User: The target is bacterial small ribosomal subunit protein uS9: MSKSGVKGINLGMGTGRRKSSVARIYIREGKGDIKINGKDFDSYIQLEKFRTIALSPLVLTKTLGKYDLYINVYGGGISGQAGAIRHGVARALLDLDEEYKIVLKSNGFLTRDPRRVERKKSGRKKARKSFQFSKR

The starting nanobody is: EVQLVESGGGVVQPGRSLRLSCAASGFTVRYNLMSWVRQAPGKGLEWIGDIFGTIYTDYNPSLKSLVTISRDDSTNTLYLQMNSLRAEDTAIYYCAKSEGFGIENIDLWGKGTLVTVSS

Backbone model:
């Protein structure tokens, strides 16, 4: 049976991952409501720090408050889930409009975890994107 | 208990600079979308700029070269630096917290601080 608030046309969709957390994001027309696993955004993510992480792609693209977001997230703790949501929201926004690619890519929101050990830049065997993670 | 309190307004001469402060309580400025907005006498609200964490700052294009928004996380305080002030910059200046972009999405307003630019 469909979940409340899942009905309607998805303008963009994306999956995000961080550690063992996976988030699926559905973007729809609306007034900025965000639901996570059927709960209000603030009820699901209670710490301001993690809310800021999850919202960052919406702020960078100037879309905060413009769309409704429906998010299914599972696995890991709230820190990993916030990162998975950030990654998934960025990918969903890119799916919605390719104009967002430059700002999302330049801030590293399109890659899930670039801190794995890499070979030298000129000798990479598997292409991996690097990004700066400045969380403190 | 959640509030914003602006200060630093007053009478200044044209061509001078002024820094406004906005002390926040009940929430953390660094983790929220914050804005400065002004209203000149007899005019509508004019957006000045937004700041969000360390990743986002944007300004009204007509004011961009004249203003800078910053914050001090240790005092939970937002600042507006204004340079080369003109008579048309006379206004009540508001600090604001937003849940989304646009004045309609502001959920907390400060009381405002009056800046008068007069020779």
């Amino acid at each position: 049976m469909s979940k409340s608030g899942v009905k309607g046309i998805n303008l963009g969709m994306g999956t995000g991952r961080r550690k063992s957390s996976v988030a699926r994001i559905y973007i729809r027309e609306g007034k900025g409501d965000i639901k996570i696993n059927g709960k209000d955004f603030d009820s699901y993510i209670q710490l301001e720090k993690f809310r800021t992480i999850a919202l960052s792609p919406l702020v960078l693209t100037k879309t905060l408050g413009k769309y409704d977001l429906y998010i299914n997230v599972y696995g890991g703790g709230i820190s990993g889930q916030a990162g998975a949501i950030r990654h998934g929201v960025a990918r969903a926004l890119l799916d919605l409009d390719e104009e967002y690619k430059i700002v999302l890519k330049s801030n590293g929101f399109l890659t899930r975890d670039p801190r794995r050990v890499e070979r030298k830049k000129s000798g990479r065997k598997k292409a991996r994107k690097s990004f700066q993670f400045s969380k403190r | 208990e959640v509030q914003l309190v602006e200060s630093g307004g007053g009478v200044v001469q044209p061509g001078r600079s002024l820094r406004l402060s906005c002390a926040a309580s009940g929430f953390t400025v660094r983790y929220n979308l914050m804005s400065w907005v002004r209203q000149a006498p007899g005019k509508g609200l004019e957006w000045i700029g937004d700041i969000f964490g360390t990743i986002y700052t944007d300004y009204n294009p007509s004011l961009k070269s004249l203003v800078t928004i910053s914050r001090d996380d240790s005092t939970n305080t937002l600042y507006l630096q204004m340079n080369s002030l003109r008579a048309e910059d006379t206004a009540i200046y508001y600090c604001a917290k937003s849940e989304g972009f646009g004045i309609e999405n502001i959920d907390l307003w400060g009381k405002g601080t009056l800046v008068t630019v007069s020779s």

Expert: All structures and binding outcomes here are computed predictions, not measurements.

User: Numbering each chain sequentially, Gly100 in the binder's CDR3 grazes target Leu64 and Gly65. Would Gly100Ala help or hurt?

Expert: It is predicted to hurt. No reliable pose emerges, perhaps because the loop needs glycine's small size or flexibility.

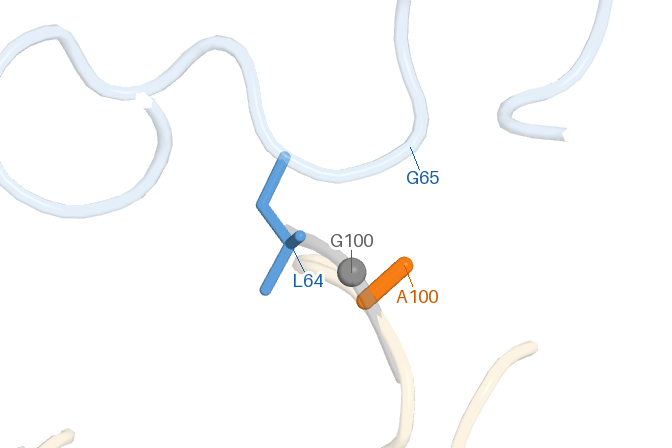
Gly100Ala beside target Leu64 and Gly65, with the old side chain gray, the new one orange and target residues blue. Only one of the repeated predictions is pictured each time, with dashes for its possible hydrogen bonds; the text goes by what most predictions agree on, which may be fewer bonds.

User: Is Tyr31Arg+Phe52Leu an improvement? CDR1's Tyr31 lies against target Glu48, Lys49 and Thr52, with a backbone hydrogen bond to the last. CDR2's Phe52 rests on target Thr52 and Val59.

Expert: No, a large predicted regression, with no dependable placement. Losing two aromatic rings may cost important packing, though their effects can't be separated.

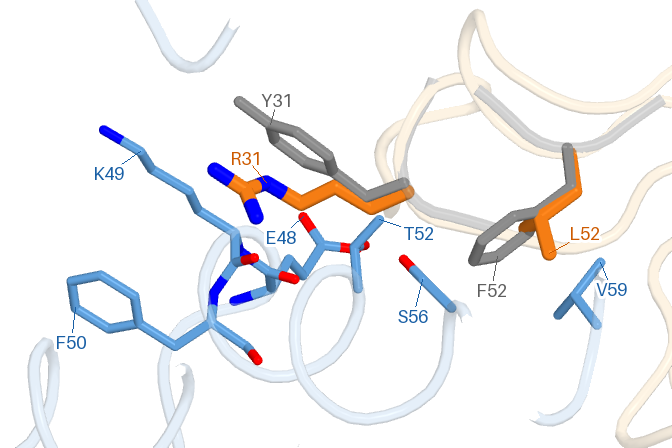
Tyr31Arg+Phe52Leu overlaid on the parent pose, near target Glu48, Lys49, Thr52 and Val59.

User: Evaluate Phe27Asn+Gly100Leu against the parent sequence. CDR1's Phe27 only brushes target Glu48, as Gly100 does target Leu64 and Gly65.

Expert: It probably underperforms by a wide margin. The complex is too uncertain to show which mutation is responsible.

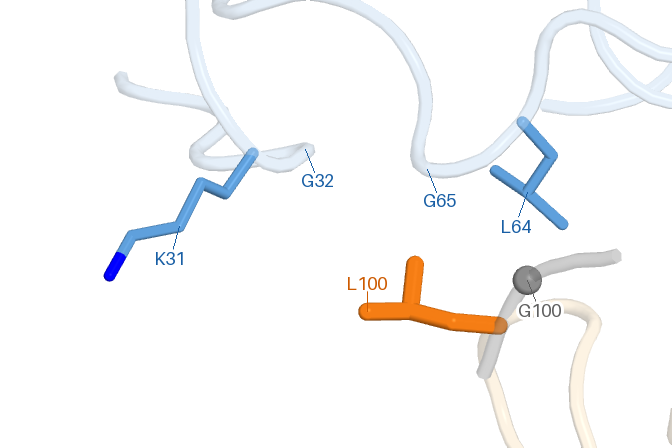
Gly100Leu near target Lys31, Leu64 and Gly65.

User: Would Phe52Gly, removing the ring that meets target Thr52 and Val59, help or hurt?

Expert: It is expected to hurt badly. The binder has no convincing pose, suggesting that this ring anchors it on the target helix.

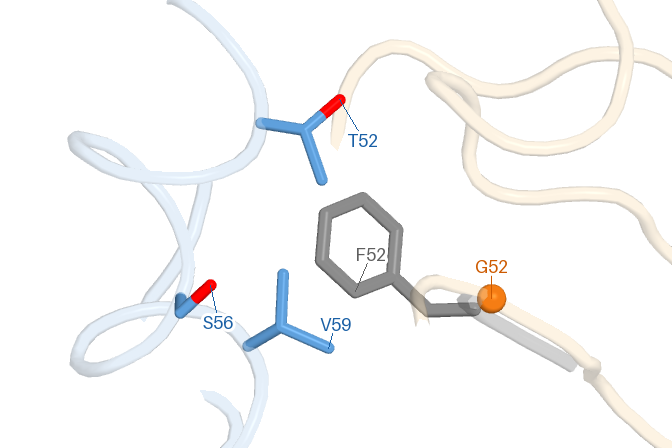
Phe52Gly overlaid on the parent pose, with target Thr52, Ser56 and Val59.

User: Does Phe52Tyr+Tyr56Phe improve binding? In CDR2, Phe52 contacts target Thr52 and Val59, while Tyr56 contacts target Val59 and Lys62.

Expert: Yes, a predicted improvement, and it becomes the parent sequence. Tyr52 keeps the packing and adds a hydrogen bond to the backbone of target Thr52. Phe56 keeps both partners and also reaches target Leu60. Either gain could account for the result.

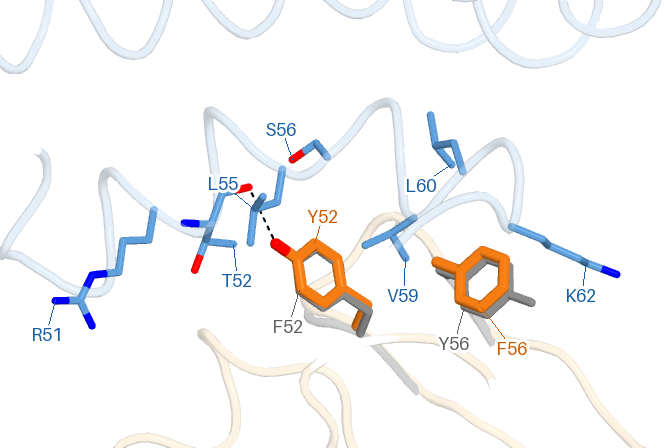
Phe52Tyr+Tyr56Phe with target Thr52, Val59, Leu60 and Lys62.

User: How does Tyr52Leu compare with this parent? Tyr52 has that hydrogen bond and sits against target Thr52 and Val59.

Expert: It probably falls far short. Leucine touches both residues but loses the bond, and likely substitutes poorly for a broad ring.

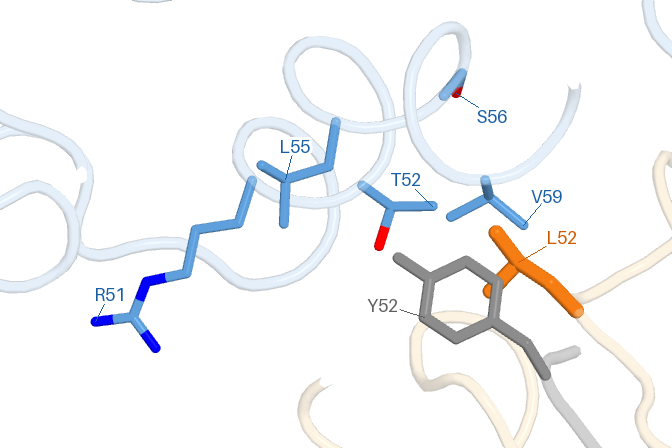
Tyr52Leu with target Thr52, Leu55 and Val59.

User: CDR3's Glu99 makes only marginal contact with target Leu64. Would Glu99Val help or hurt?

Expert: It should help, according to the prediction, and is carried forward. Valine merely skims target Leu64 and Gly65, so packing explains little. Removing the negative charge may be what matters.

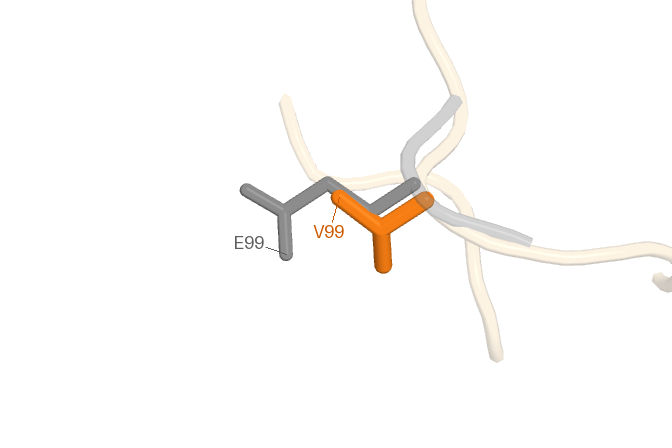
Glu99Val, with no target residue close enough to draw.

User: Is Tyr52Arg+Ile55Val an improvement? Tyr52 engages target Thr52 and Val59, and CDR2's Ile55 leans on target Ser56 and Leu60.

Expert: No, a severe computed regression, without a trustworthy pose. Losing the ring fits the earlier results at binder position 52, but shortening Ile55 may contribute.

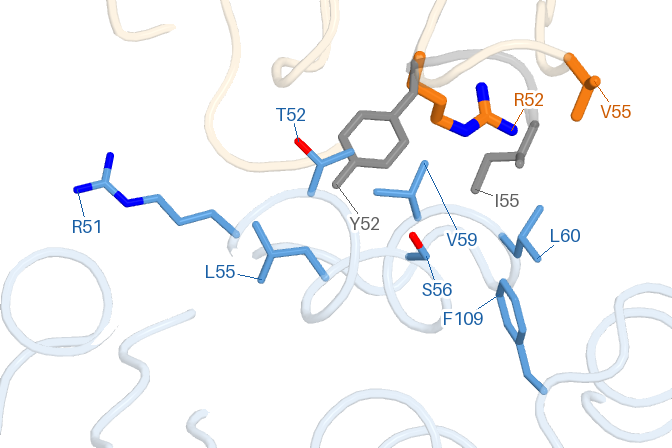
Tyr52Arg+Ile55Val overlaid on the parent pose, near target Thr52, Ser56, Val59 and Leu60.

User: Evaluate Gly100Met, at the glycine that lightly touches target Leu64 and Gly65.

Expert: It probably does much worse than the parent sequence. Methionine packs against both residues, but binder Phe101 loses its backbone hydrogen bond with target Leu64, and binder Ile55 trades target Leu60 for Phe109. A side chain here seems to disturb the surrounding fit, consistent with the alanine result.

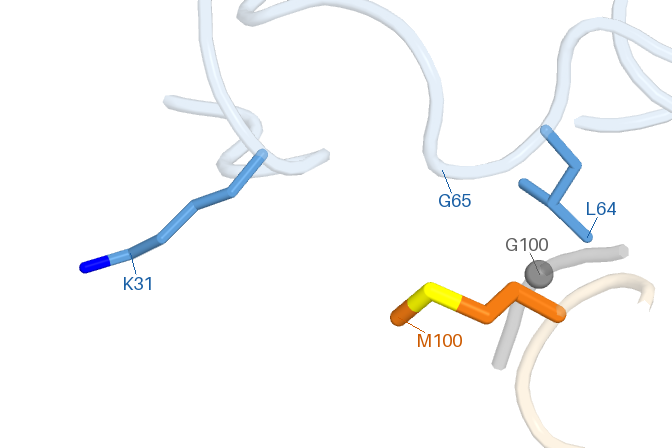
Gly100Met with target Lys31, Leu64 and Gly65.

User: Would Val99Trp+Phe101Trp help or hurt? Val99 grazes target Leu64 and Gly65. Phe101 nestles against target Val59, Lys62 and Leu64, and makes that backbone bond.

Expert: It is predicted to hurt greatly, leaving the binding mode unresolved. Two bulky indoles may overcrowd CDR3, though neither can be singled out.

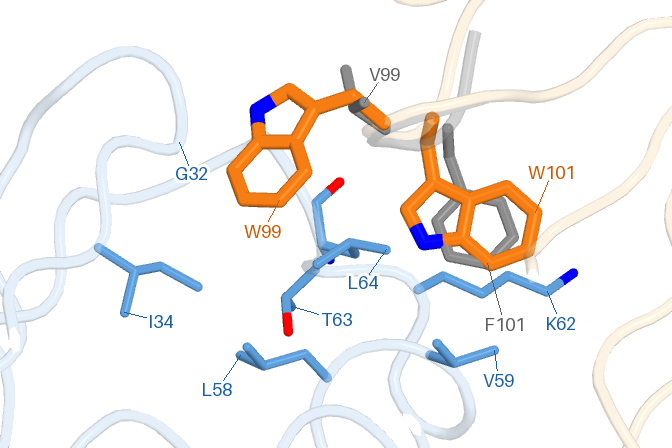
Val99Trp+Phe101Trp near target Ile34, Val59, Lys62 and Leu64.

User: Does Phe101Gln, replacing the same ring on target Val59, Lys62 and Leu64, improve binding?

Expert: No, modelled binding is far worse. Glutamine keeps the backbone bond and the Lys62 contact, and hydrogen-bonds to the backbones of target Val59 and Leu64. However, it no longer packs against those two, and binder Ile55 loses target Ser56. Extra polar bonds apparently cannot replace covering these hydrophobic side chains.

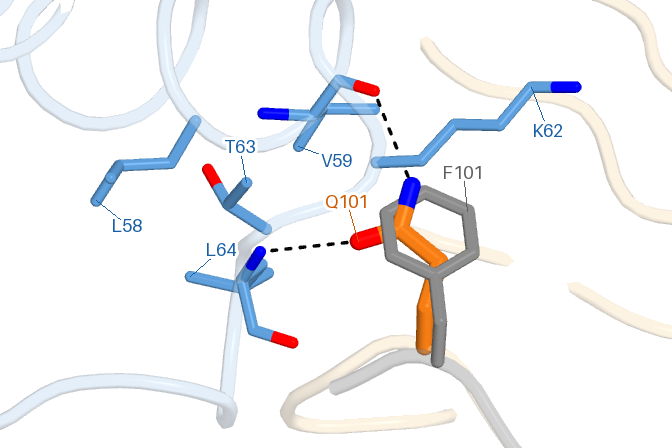
Phe101Gln with target Val59, Lys62 and Leu64.

User: How does Val99Lys compare with the parent sequence? Valine has just glancing contact with target Leu64 and Gly65.

Expert: It probably outperforms the parent, and replaces it. Lysine makes the same faint contacts, so they don't explain the gain. The progression from glutamate through valine to lysine suggests a preference for positive charge.

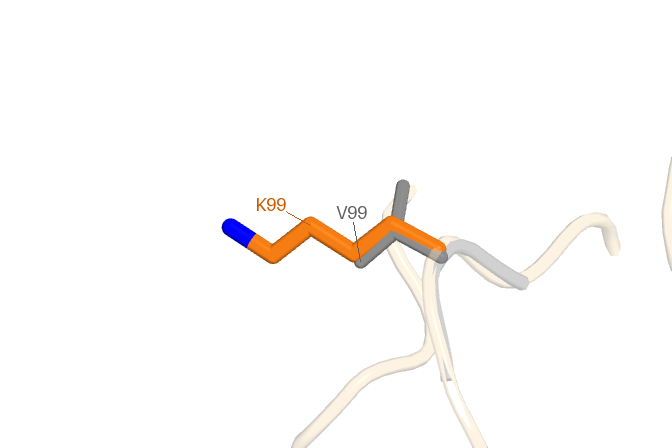
Val99Lys, with no target residue near enough to show.

User: Would Tyr52Ser help or hurt? The tyrosine bonds to target Thr52 and covers it and Val59.

Expert: It is expected to hurt severely. Serine loses target Thr52 and scarcely reaches Val59, although binder Asp58 gains packing against target Lys62. A hydroxyl seems of little use without the ring to position it and fill the space.

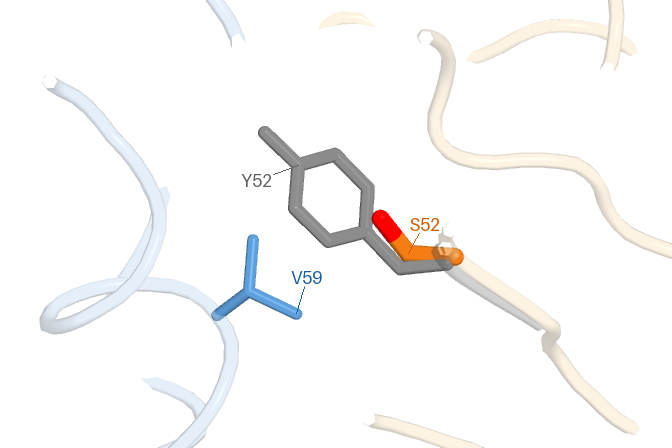
Tyr52Ser near target Val59, with the parent binder overlaid on the new pose.

User: Is Phe56Tyr+Phe101Ser an improvement? Both rings touch target Val59 and Lys62, with Phe56 also on Leu60 and Phe101 on Leu64.

Expert: No, a predicted regression. Tyr56 retains target Val59 and Leu60 and hydrogen-bonds to Lys62. Ser101 keeps the backbone bond but packs only against target Lys62, and binder Ile55 loses target Leu60. Reduced hydrophobic contact is a plausible cause, though neither mutation is isolated.

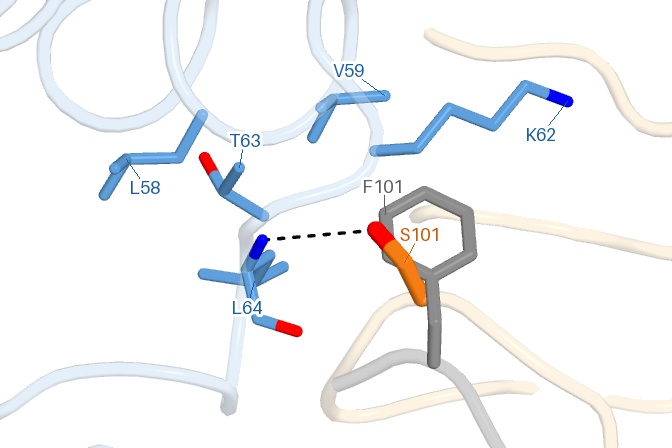
Phe101Ser with target Val59, Lys62 and Leu64.

User: Evaluate Ile55Thr+Lys99Glu. Ile55 rests on target Ser56 and Leu60, while Lys99 brushes target Leu64 and Gly65.

Expert: It probably underperforms by a long way. The pose shifts, Thr55 has no stable contact, and Glu99 lies near the likewise negative target Asp42. Lost packing and charge repulsion may both contribute.

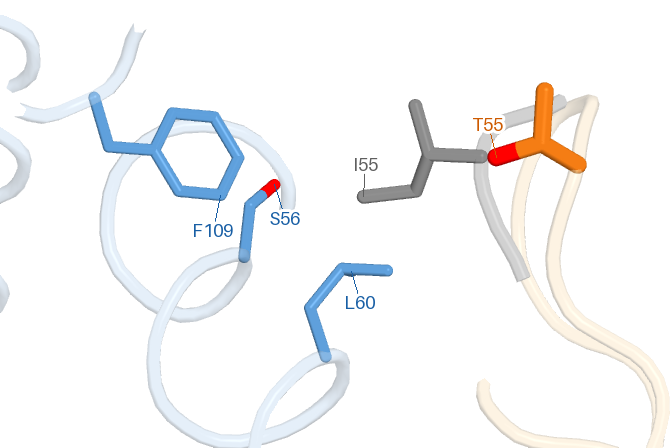
Ile55Thr with target Ser56, Leu60 and Phe109.

User: Would Thr54Asp+Asn105His help or hurt? CDR2's Thr54 has no consistent target contact, and CDR3's Asn105 hardly touches target Gly65.

Expert: It is predicted to help, and both mutations are kept. His105 lies against target Gly65 and hydrogen-bonds to its backbone, while binder Lys99 gains a salt bridge with target Asp42. Glycine leaves its backbone accessible, which may suit a flat, polar ring. Asp54 still has no regular partner, but an indirect contribution remains possible.

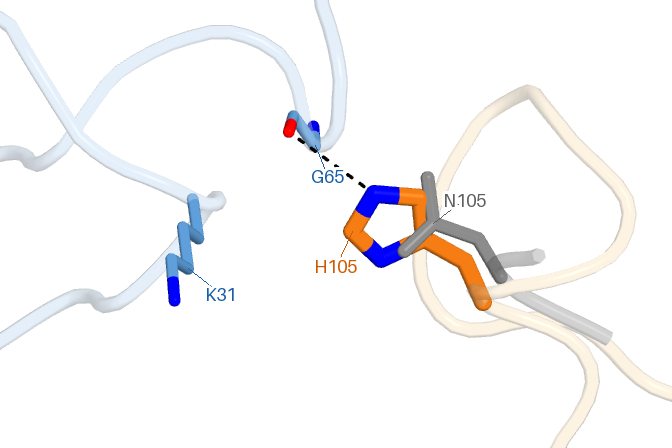
Asn105His with target Lys31 and Gly65.

User: Does Phe56Gln improve binding? The ring spans target Val59, Leu60 and Lys62.

Expert: No, computed binding worsens. Glutamine exchanges that packing for a hydrogen bond to the backbone of target Val59. Target Lys62 gains a salt bridge with binder Asp50 and packing from binder Asp58, but these apparently don't compensate for the ring.

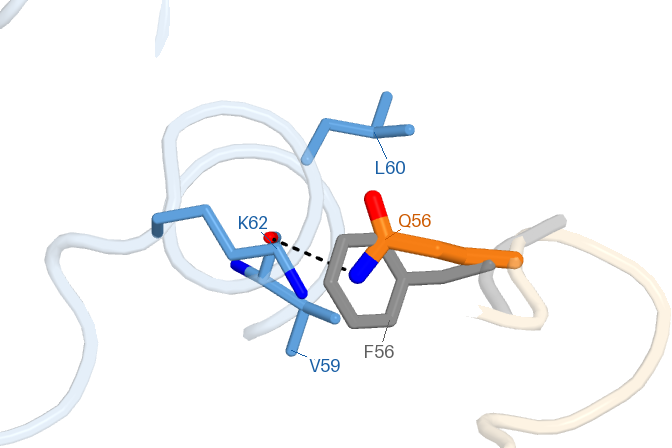
Phe56Gln with target Val59, Leu60 and Lys62.

User: Which design is best overall?

Expert: The one carrying Phe52Tyr+Thr54Asp+Tyr56Phe+Glu99Lys+Asn105His, which has a confidently modelled interface and is predicted to bind far better than the start: EVQLVESGGGVVQPGRSLRLSCAASGFTVRYNLMSWVRQAPGKGLEWIGDIYGDIFTDYNPSLKSLVTISRDDSTNTLYLQMNSLRAEDTAIYYCAKSKGFGIEHIDLWGKGTLVTVSS

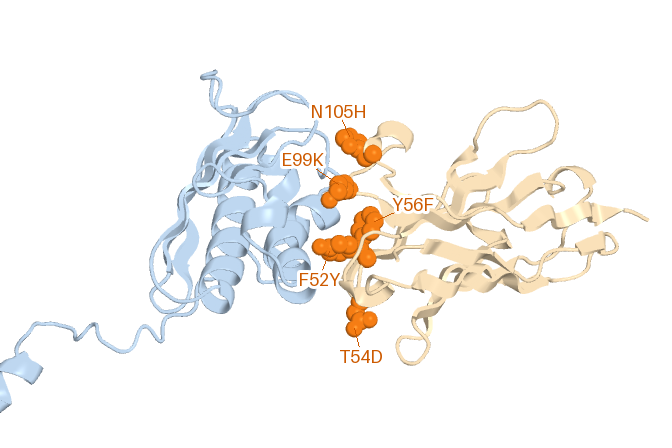
The final complex, with the target pale blue, the binder pale orange and side chains that differ from the start as orange spheres.

User: What does this target want from a binder?

Expert: The predictions favor aromatic rings around the target's helical Val59. These are the binder's Tyr52, which also bonds to the backbone of target Thr52, and its Phe56 and Phe101, with hydrophobic Ile55 alongside on target Ser56 and Leu60.

In CDR3, they favor glycine at 100, a backbone bond from Phe101 to target Leu64, and lysine at 99 facing target Asp42. His105 appears to suit target Gly65, though it is only seen together with Asp54. The best design also retains hydrogen bonds from binder Thr28 and Asn32 to target Glu48, binder Tyr31's packing, and the salt bridge from binder Asp58 to target Lys62, none of which is tested alone.

The predictions argue against small, aliphatic or polar nonaromatic replacements for the central rings, any side chain at binder position 100, negative charge at 99, and paired tryptophans at 99 and 101. On this surface, new hydrogen bonds appear to pay off only when the hydrophobic packing is preserved.